The target was a DUF2171 domain-containing protein from Streptomyces.

Target sequence: MAAEQPTMLSHGKLPWPRETLVIDTVSERTGHLVGVIEERTKEGGKVVSRQAFMRPEGGGIEWDVPLERIKRVTEADKA

Starting nanobody (VHH), numbered sequentially rather than by an antibody scheme: QVQLVETGGGLVQAGGSLRLSCAASGNISSIDIMGWFRQAPGKQRELVAAILSGGSAKYADSVKGRFTISRDNTKGSVYLQMNSLKPEDTAVYYCAALVSSSYNDDFDYWGRGTQVTVSS

Backbone model:
């Protein structure tokens, strides 16, 4: 296939406040939301992807997954 | 308050290398994300690389494999190793920091920038 349009990164809007407890619905891993980084086309500014970054409980190296994979952990979810 | 000072910019031939340094001072323990942005004349400022306090890093596709961001949390420093430089990498490079208490969609603190010029 032909190469995709050139892209750039940007800092993206968090859907919940920084440090909100979230879960990756695929791996079931939980962590605290610390950032969103977007990839956008240079022409047109269309979002190609959004990656959410989480910090593990107790600290350590952050991991990232597509933003659509995470959900906010609520008190009902902890029951 | 956080202050950021970039060093290491300059003129370099295409194919060459430069290492940018950014020294943070002030309340550096509150810094969560550090990044390098660049802006060429007539273009939008773009995030080139970001590194989180735990060490996770993300790169723009245009620099992936050529640039490496690193961070020394004890010194409050962030670095950008730029290899295989191309004329299109010519820009003012800015160090930026996002603190843990921020609700902003943008970085809180910015350096003055350092000029990188890559000649053919």
């Amino acid at each position: 296939m032909a190469a995709e349009q050139p892209t750039m990164l940007s800092h993206g809007k968090l859907p919940w406040p920084r440090e909100t407890l979230v879960i990756d619905t695929v791996s079931e891993r939980t962590g605290h939301l610390v950032g969103v980084i977007e990839e956008r086309t240079k022409e047109g500014g269309k979002v190609v992807s959004r990656q959410a970054f989480m910090r593990p409980e107790g600290g350590g190296i952050e991991w990232d997954v597509p933003l659509e994979r995470i959900k906010r952990v609520t008190e009902a979810d902890k029951a | 308050q956080v202050q950021l000072v970039e060093t290491g910019g300059g003129l370099v031939q295409a194919g060459g290398s430069l290492r940018l340094s950014c020294a943070a001072s002030g309340n550096i323990s509150s810094i969560d994300i550090m990044g390098w942005f660049r802006q060429a004349p007539g273009k939008q400022r773009e995030l080139v690389a970001a590194i989180l306090s735990g060490g996770s890093a993300k790169y723009a596709d245009s620099v992936k494999g050529r640039f490496t961001i690193s961070r020394d949390n004890t010194k409050g420093s962030v670095y950008l190793q730029m290899n295989s430089l191309k004329p299109e990498d010519t820009a003012v490079y800015y160090c930026a920091a996002l603190v843990s208490s921020s609700y902003n969609d943008d970085f809180d603190y910015w350096g003055r920038g350092t000029q990188v010029t890559v000649s053919s």

All structures and effects described here came from comparing computed models, and none was measured.

## Trial 1: Gly55Glu

Gly55Glu, in the binder's CDR2, was predicted to be deleterious. Gly55 had made a backbone hydrogen bond to target Glu62, whereas the variant could not be placed reliably on the target. A new carboxylate beside Glu62 may have been repelled, or any side chain may have disturbed the loop.

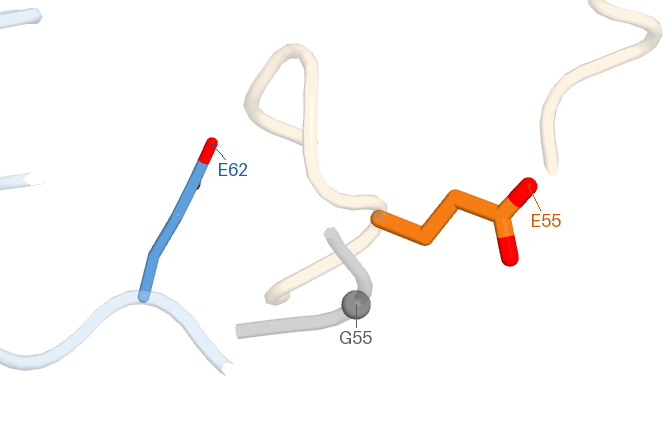
Gly55Glu near target Glu62, with the old side chain in gray, the new one in orange and target residues in blue. Only one of the repeated predictions is pictured each time, with dashes for its possible hydrogen bonds; a bond that most other predictions lack is treated as absent in the text.

## Trial 2: Lys58Asn

Predicted affinity was lower with Lys58Asn, also in CDR2. The lysine had lain against target Leu9, Ile37 and Phe53, and no dependable binding mode emerged without it. Asparagine was probably too short and polar to cover these hydrophobic strand residues as the lysine's methylenes had.

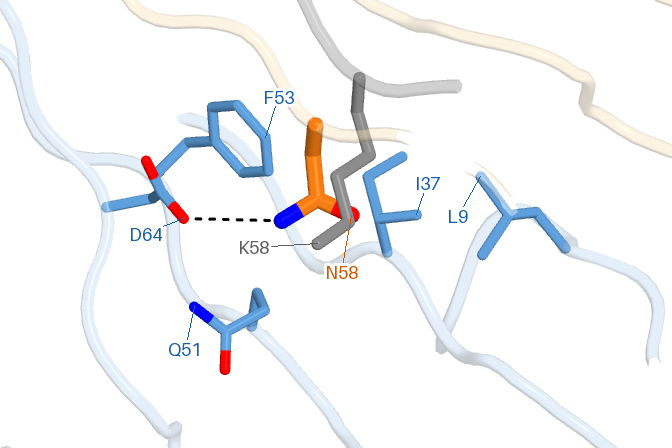
Lys58Asn with target Leu9, Ile37, Gln51, Phe53 and Asp64.

## Trial 3: Ser53Gln

The CDR2 substitution Ser53Gln was expected to enhance affinity. Serine had hydrogen-bonded to target Arg55, while glutamine made a backbone hydrogen bond to target Glu62 instead. The loop may have settled more favorably against Glu62, although the contacts showed no direct role for the new amide. This variant became the parent sequence.

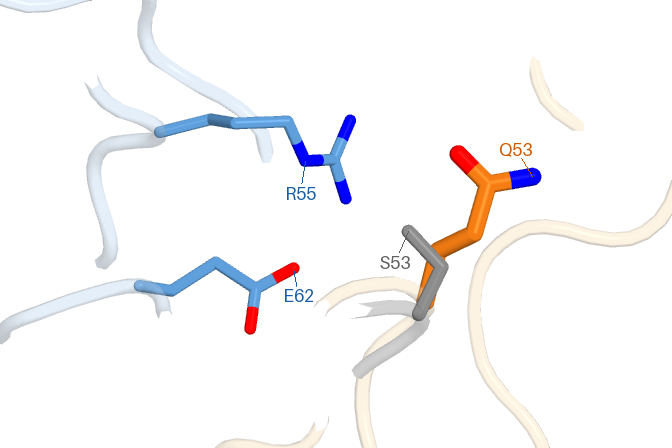
Ser53Gln with target Arg55 and Glu62.

## Trial 4: Gly55Asn

Gly55Asn was predicted to be harmful. In place of a pose with the glycine's backbone bonded to target Glu62, the model gave only an uncertain one. Since asparagine is uncharged, repulsion alone could not account for both results at this position.

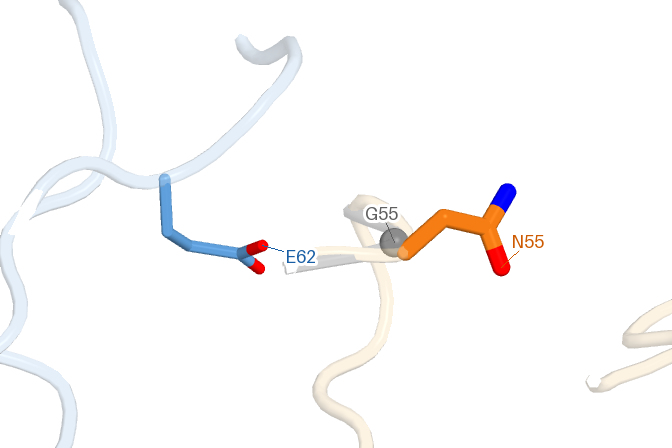
Gly55Asn beside target Glu62.

## Trial 5: Ser101Glu

In CDR3, Ser101Glu was expected to reduce affinity. Both serine and glutamate only grazed target Arg18, so the added charge found no salt bridge. The contacts did not explain the decline.

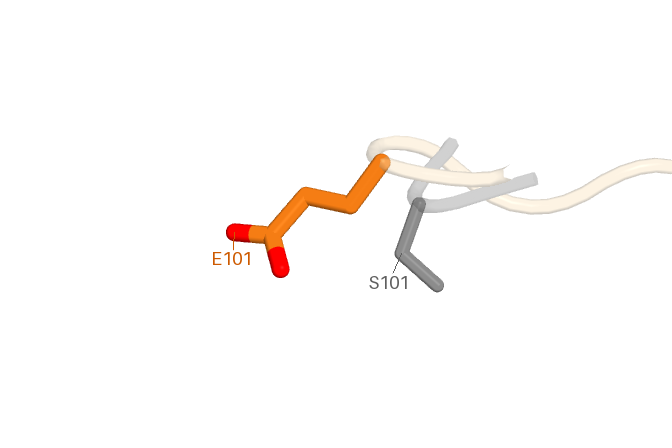
Ser101Glu, with no target residue near enough to be drawn.

## Trial 6: Gln53Asn

Gln53Asn was predicted to be severely damaging. The glutamine had formed a backbone hydrogen bond to target Glu62, but removing a single methylene left the complex without a credible pose. An amide held closer to the main chain may have favored a different loop shape.

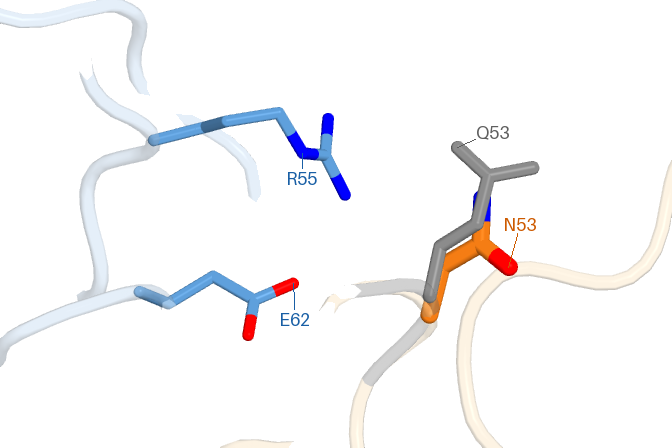
Gln53Asn with target Arg55 and Glu62.

## Trial 7: Leu52Ala

Predicted affinity fell steeply with Leu52Ala in CDR2. Leucine had rested on target Phe53 and Glu62, and the alanine variant had no well-defined placement. A methyl group presumably left too much of that surface uncovered.

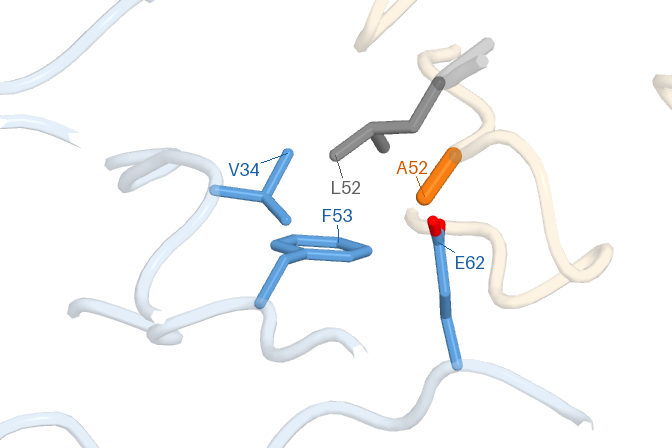
Leu52Ala with target Val34, Phe53 and Glu62.

## Trial 8: Gly54Gln

Gly54Gln, in CDR2, was predicted to be deleterious. Gly54 had supplied another backbone hydrogen bond to target Glu62. The variant's pose was too uncertain to show why glutamine suited the site less well.

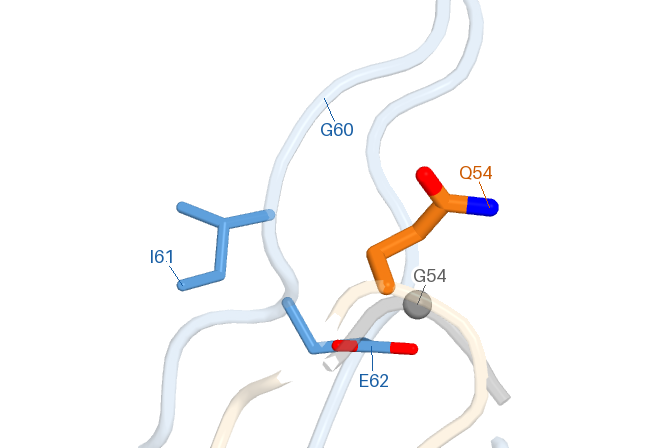
Gly54Gln beside target Gly60, Ile61 and Glu62.

## Trial 9: Ser56Pro

The CDR2 substitution Ser56Pro was expected to reduce affinity sharply. Serine had touched target Phe53 and Glu62 and made a backbone hydrogen bond to the latter; with proline, no reliable complex was obtained. Proline lacks a backbone NH and restricts the main chain, and either property could have upset the grip on Glu62.

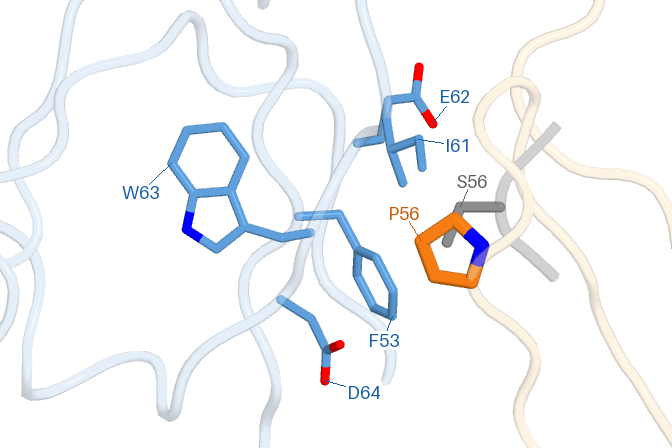
Ser56Pro with target Phe53 and residues Ile61 to Asp64.

## Trial 10: Leu52Phe

Leu52Phe was predicted to be highly advantageous. Phenylalanine kept the leucine's contacts with target Phe53 and Glu62 and also reached target Val34 and Gly35. Because glycine has no side chain, Gly35 probably left room for a broad ring to lie against the strand. The substitution joined Gln53 in the parent sequence.

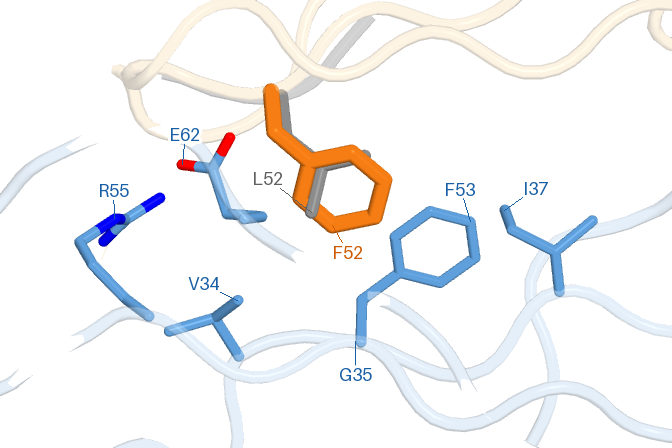
Leu52Phe with target Val34, Gly35, Ile37, Phe53, Arg55 and Glu62.

## Trial 11: Phe52Tyr

With Phe52Tyr, predicted affinity was much lower. Tyrosine met the same target residues, Val34, Gly35, Phe53 and Glu62, so the contacts alone did not explain the drop. Its hydroxyl may have been crowded, or buried without a hydrogen-bond partner.

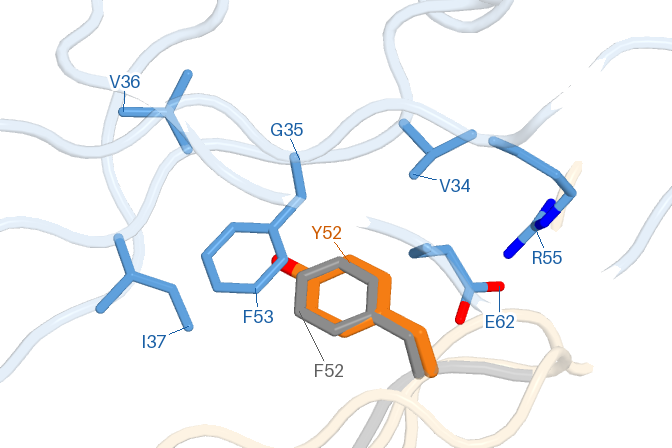
Phe52Tyr with target Val34 to Ile37, Phe53, Arg55 and Glu62.

## Trial 12: Asp32Glu

Asp32Glu, in CDR1, was predicted to be beneficial. Aspartate had formed salt bridges with target Arg18 and Arg55. Glutamate let go of Arg18, kept the Arg55 bridge and leaned on target Val34, while binder Ser56 gained contact with target Phe53. Both acids sat near the like charges of target Glu19 and Glu62. The added packing may have outweighed the lost bridge, and Glu32 was carried into the parent sequence.

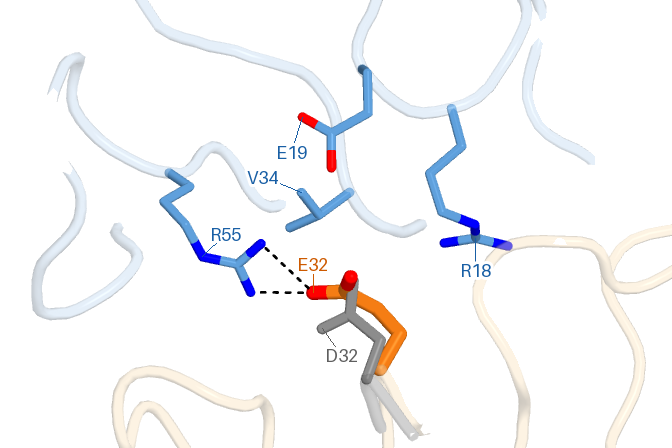
Asp32Glu with target Arg18, Glu19, Val34 and Arg55.

## Trial 13: Asp105Trp

In CDR3, Asp105Trp was predicted to be damaging. The aspartate had lain against target Lys13 and Leu14, hydrogen-bonded to the Leu14 backbone and formed a salt bridge with target Arg18. Tryptophan retained only the position's backbone hydrogen bond to target His11. This basic stretch of the target apparently suited a small carboxylate better than a bulky ring.

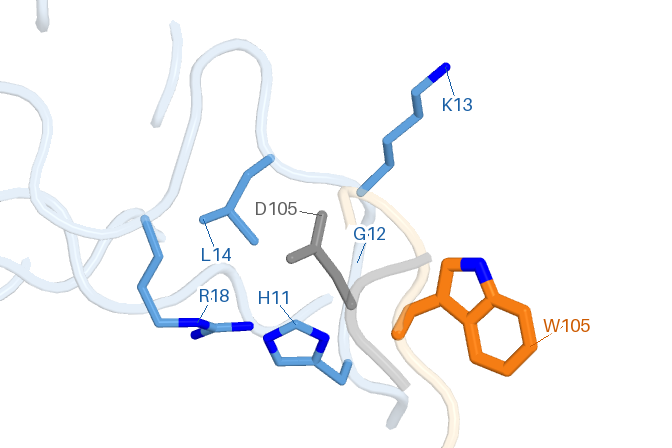
Asp105Trp with target His11 to Leu14 and Arg18.

## Trial 14: Gly55Ala

Gly55Ala was expected to reduce affinity. Alanine merely brushed target Glu62, without the glycine's backbone hydrogen bond, and binder Asp105 lost its bond to the target Leu14 backbone. Taken with the glutamate and asparagine results, this suggested that the loop needed glycine's small size or conformational freedom here.

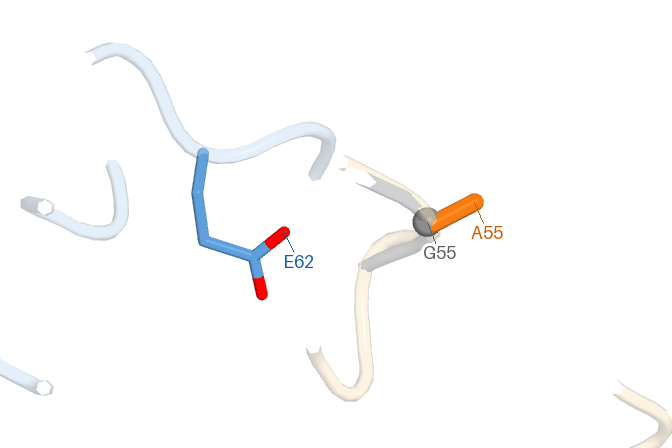
Gly55Ala beside target Glu62.

## Trial 15: Gly54Arg

Gly54Arg was predicted to be neutral, and the parent sequence stayed unchanged. Arginine preserved the backbone hydrogen bond to target Glu62, lay along target Arg55, Gly59, Gly60 and Glu62, and bonded to the target backbone at Pro56 and Gly60. Binder Gln53 also regained a backbone bond to Glu62, and binder Ser56 touched target Ile61. Repulsion from target Arg55 may have offset these gains. Glycine was therefore not essential at position 54, despite the glutamine result.

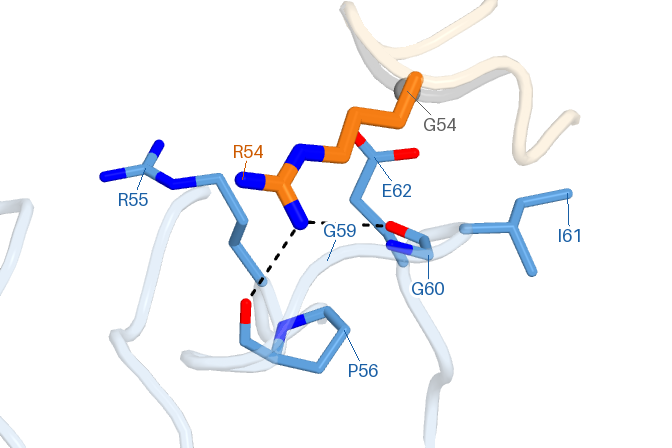
Gly54Arg with target Arg55, Pro56 and residues Gly59 to Glu62.

## Trial 16: Phe52Ala

Phe52Ala was predicted to be very harmful. In the current parent sequence, the ring covered target Val34, Gly35, Ile37, Phe53 and Glu62. Alanine again gave no trustworthy pose, suggesting that Glu32 could not make up for the missing bulk.

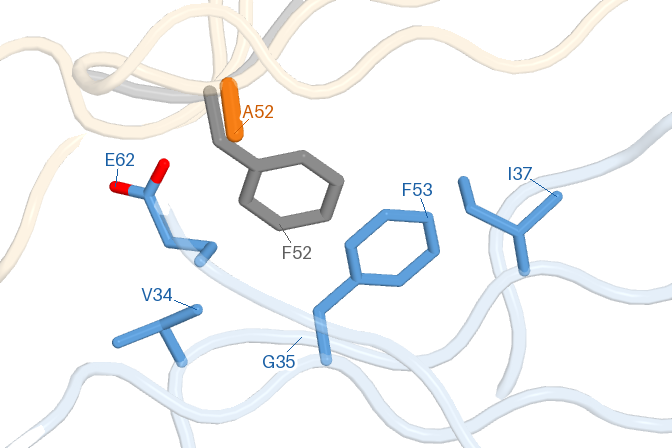
Phe52Ala with target Val34, Gly35, Ile37, Phe53 and Glu62.

## Trial 17: Phe52Ile

Predicted affinity was far lower with Phe52Ile. The phenylalanine's seat on the target patch around Gly35 and Phe53 gave way to an uncertain binding mode. Hydrophobicity alone seemed insufficient, perhaps because a β-branched side chain could not lie flat and reach across the patch.

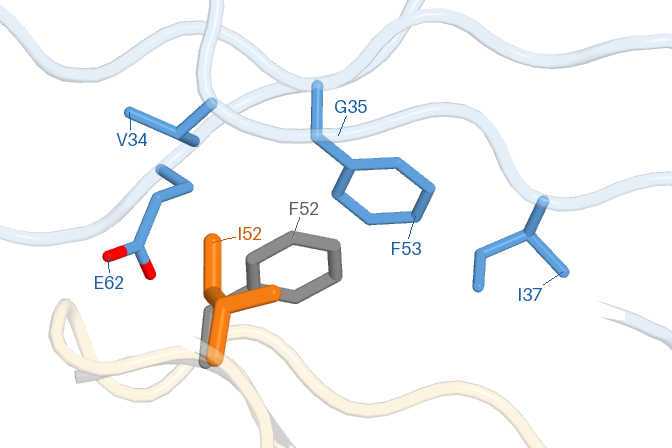
Phe52Ile laid onto the parent sequence's pose, with target Val34, Gly35, Ile37, Phe53 and Glu62.

## Trial 18: Leu98Phe

The CDR3 substitution Leu98Phe was predicted to be deleterious. Either side chain rested on target His11, and binder Phe107 gained contact with that histidine, but binder Asp105 lost its hydrogen bond to the target Leu14 backbone. The larger ring may have nudged CDR3 out of its preferred position.

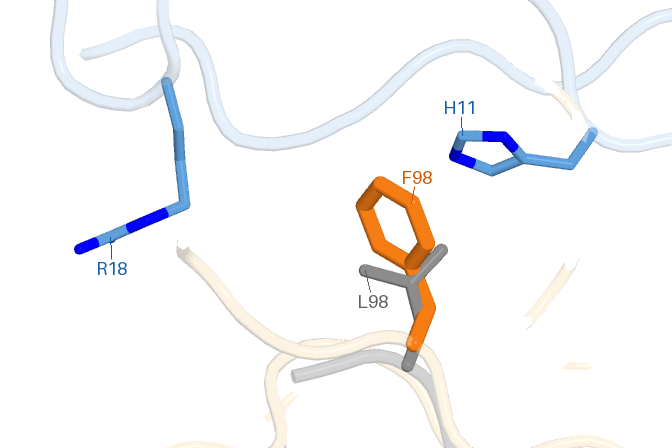
Leu98Phe with target His11 and Arg18.

## Trial 19: Phe52Leu

The reversion Phe52Leu was expected to reduce affinity greatly. Leucine still touched target Val34, Phe53 and Glu62, but no longer reached Gly35 or Ile37. Binder Asp105 also lost its bond to the target Leu14 backbone. New contacts elsewhere, from binder Gln44 to the target Lys42 backbone and from binder Phe107 to target His11, apparently did not compensate.

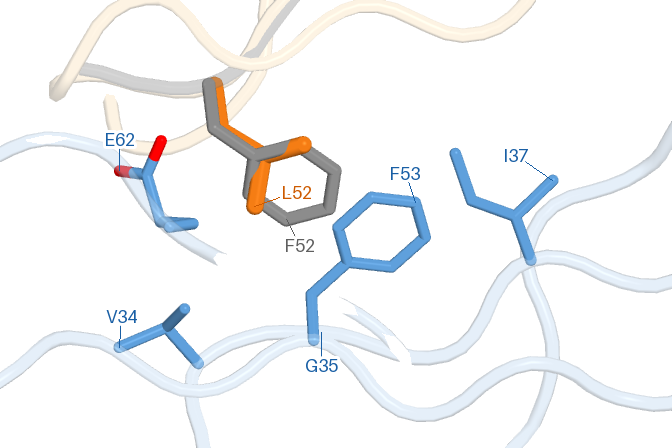
Phe52Leu with target Val34, Gly35, Ile37, Phe53 and Glu62.

## What the predictions favored

The best design combined Asp32Glu, Leu52Phe and Ser53Gln. Its interface was modelled with confidence, and its predicted affinity was much higher than that of the starting nanobody.

Final sequence: QVQLVETGGGLVQAGGSLRLSCAASGNISSIEIMGWFRQAPGKQRELVAAIFQGGSAKYADSVKGRFTISRDNTKGSVYLQMNSLKPEDTAVYYCAALVSSSYNDDFDYWGRGTQVTVSS

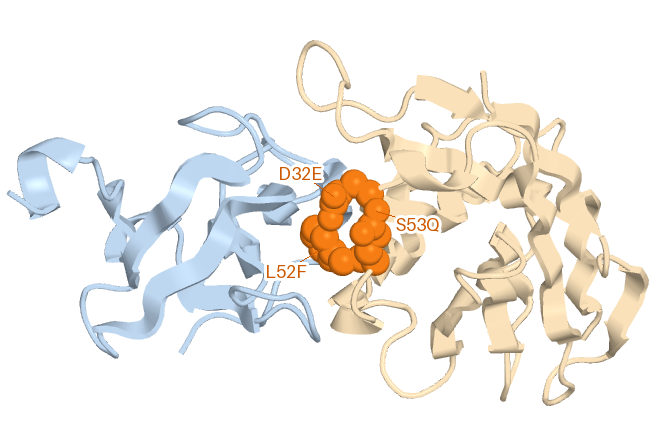
The final complex, with the target in pale blue, the binder in pale orange and the side chains that differ from the start as orange spheres.

Above all, the predictions favored a flat, nonpolar ring at binder position 52, covering target Val34, Gly35, Ile37 and Phe53. Phenylalanine far outperformed alanine, leucine, isoleucine and even tyrosine. Beside it, the long side chain of binder Lys58 covered target Leu9 and Ile37 and was preferred to asparagine.

Target Glu62 was held by backbone hydrogen bonds from binder Gly54, Gly55 and Ser56. The models favored keeping glycine at 55 and avoiding proline at 56, while position 54 tolerated arginine but not glutamine. Glutamine was the best residue tried at 53, although it had no clear contact in the final model, and asparagine was much worse.

Acidic side chains were favored where they met a target arginine: binder Glu32 with Arg55, and binder Asp105 with Arg18 and the nearby Leu14 backbone. Against target His11, binder Leu98 was preferred to phenylalanine. In CDR3, the predictions argued against aromatic bulk at 98 or 105 and against an unpaired glutamate at 101.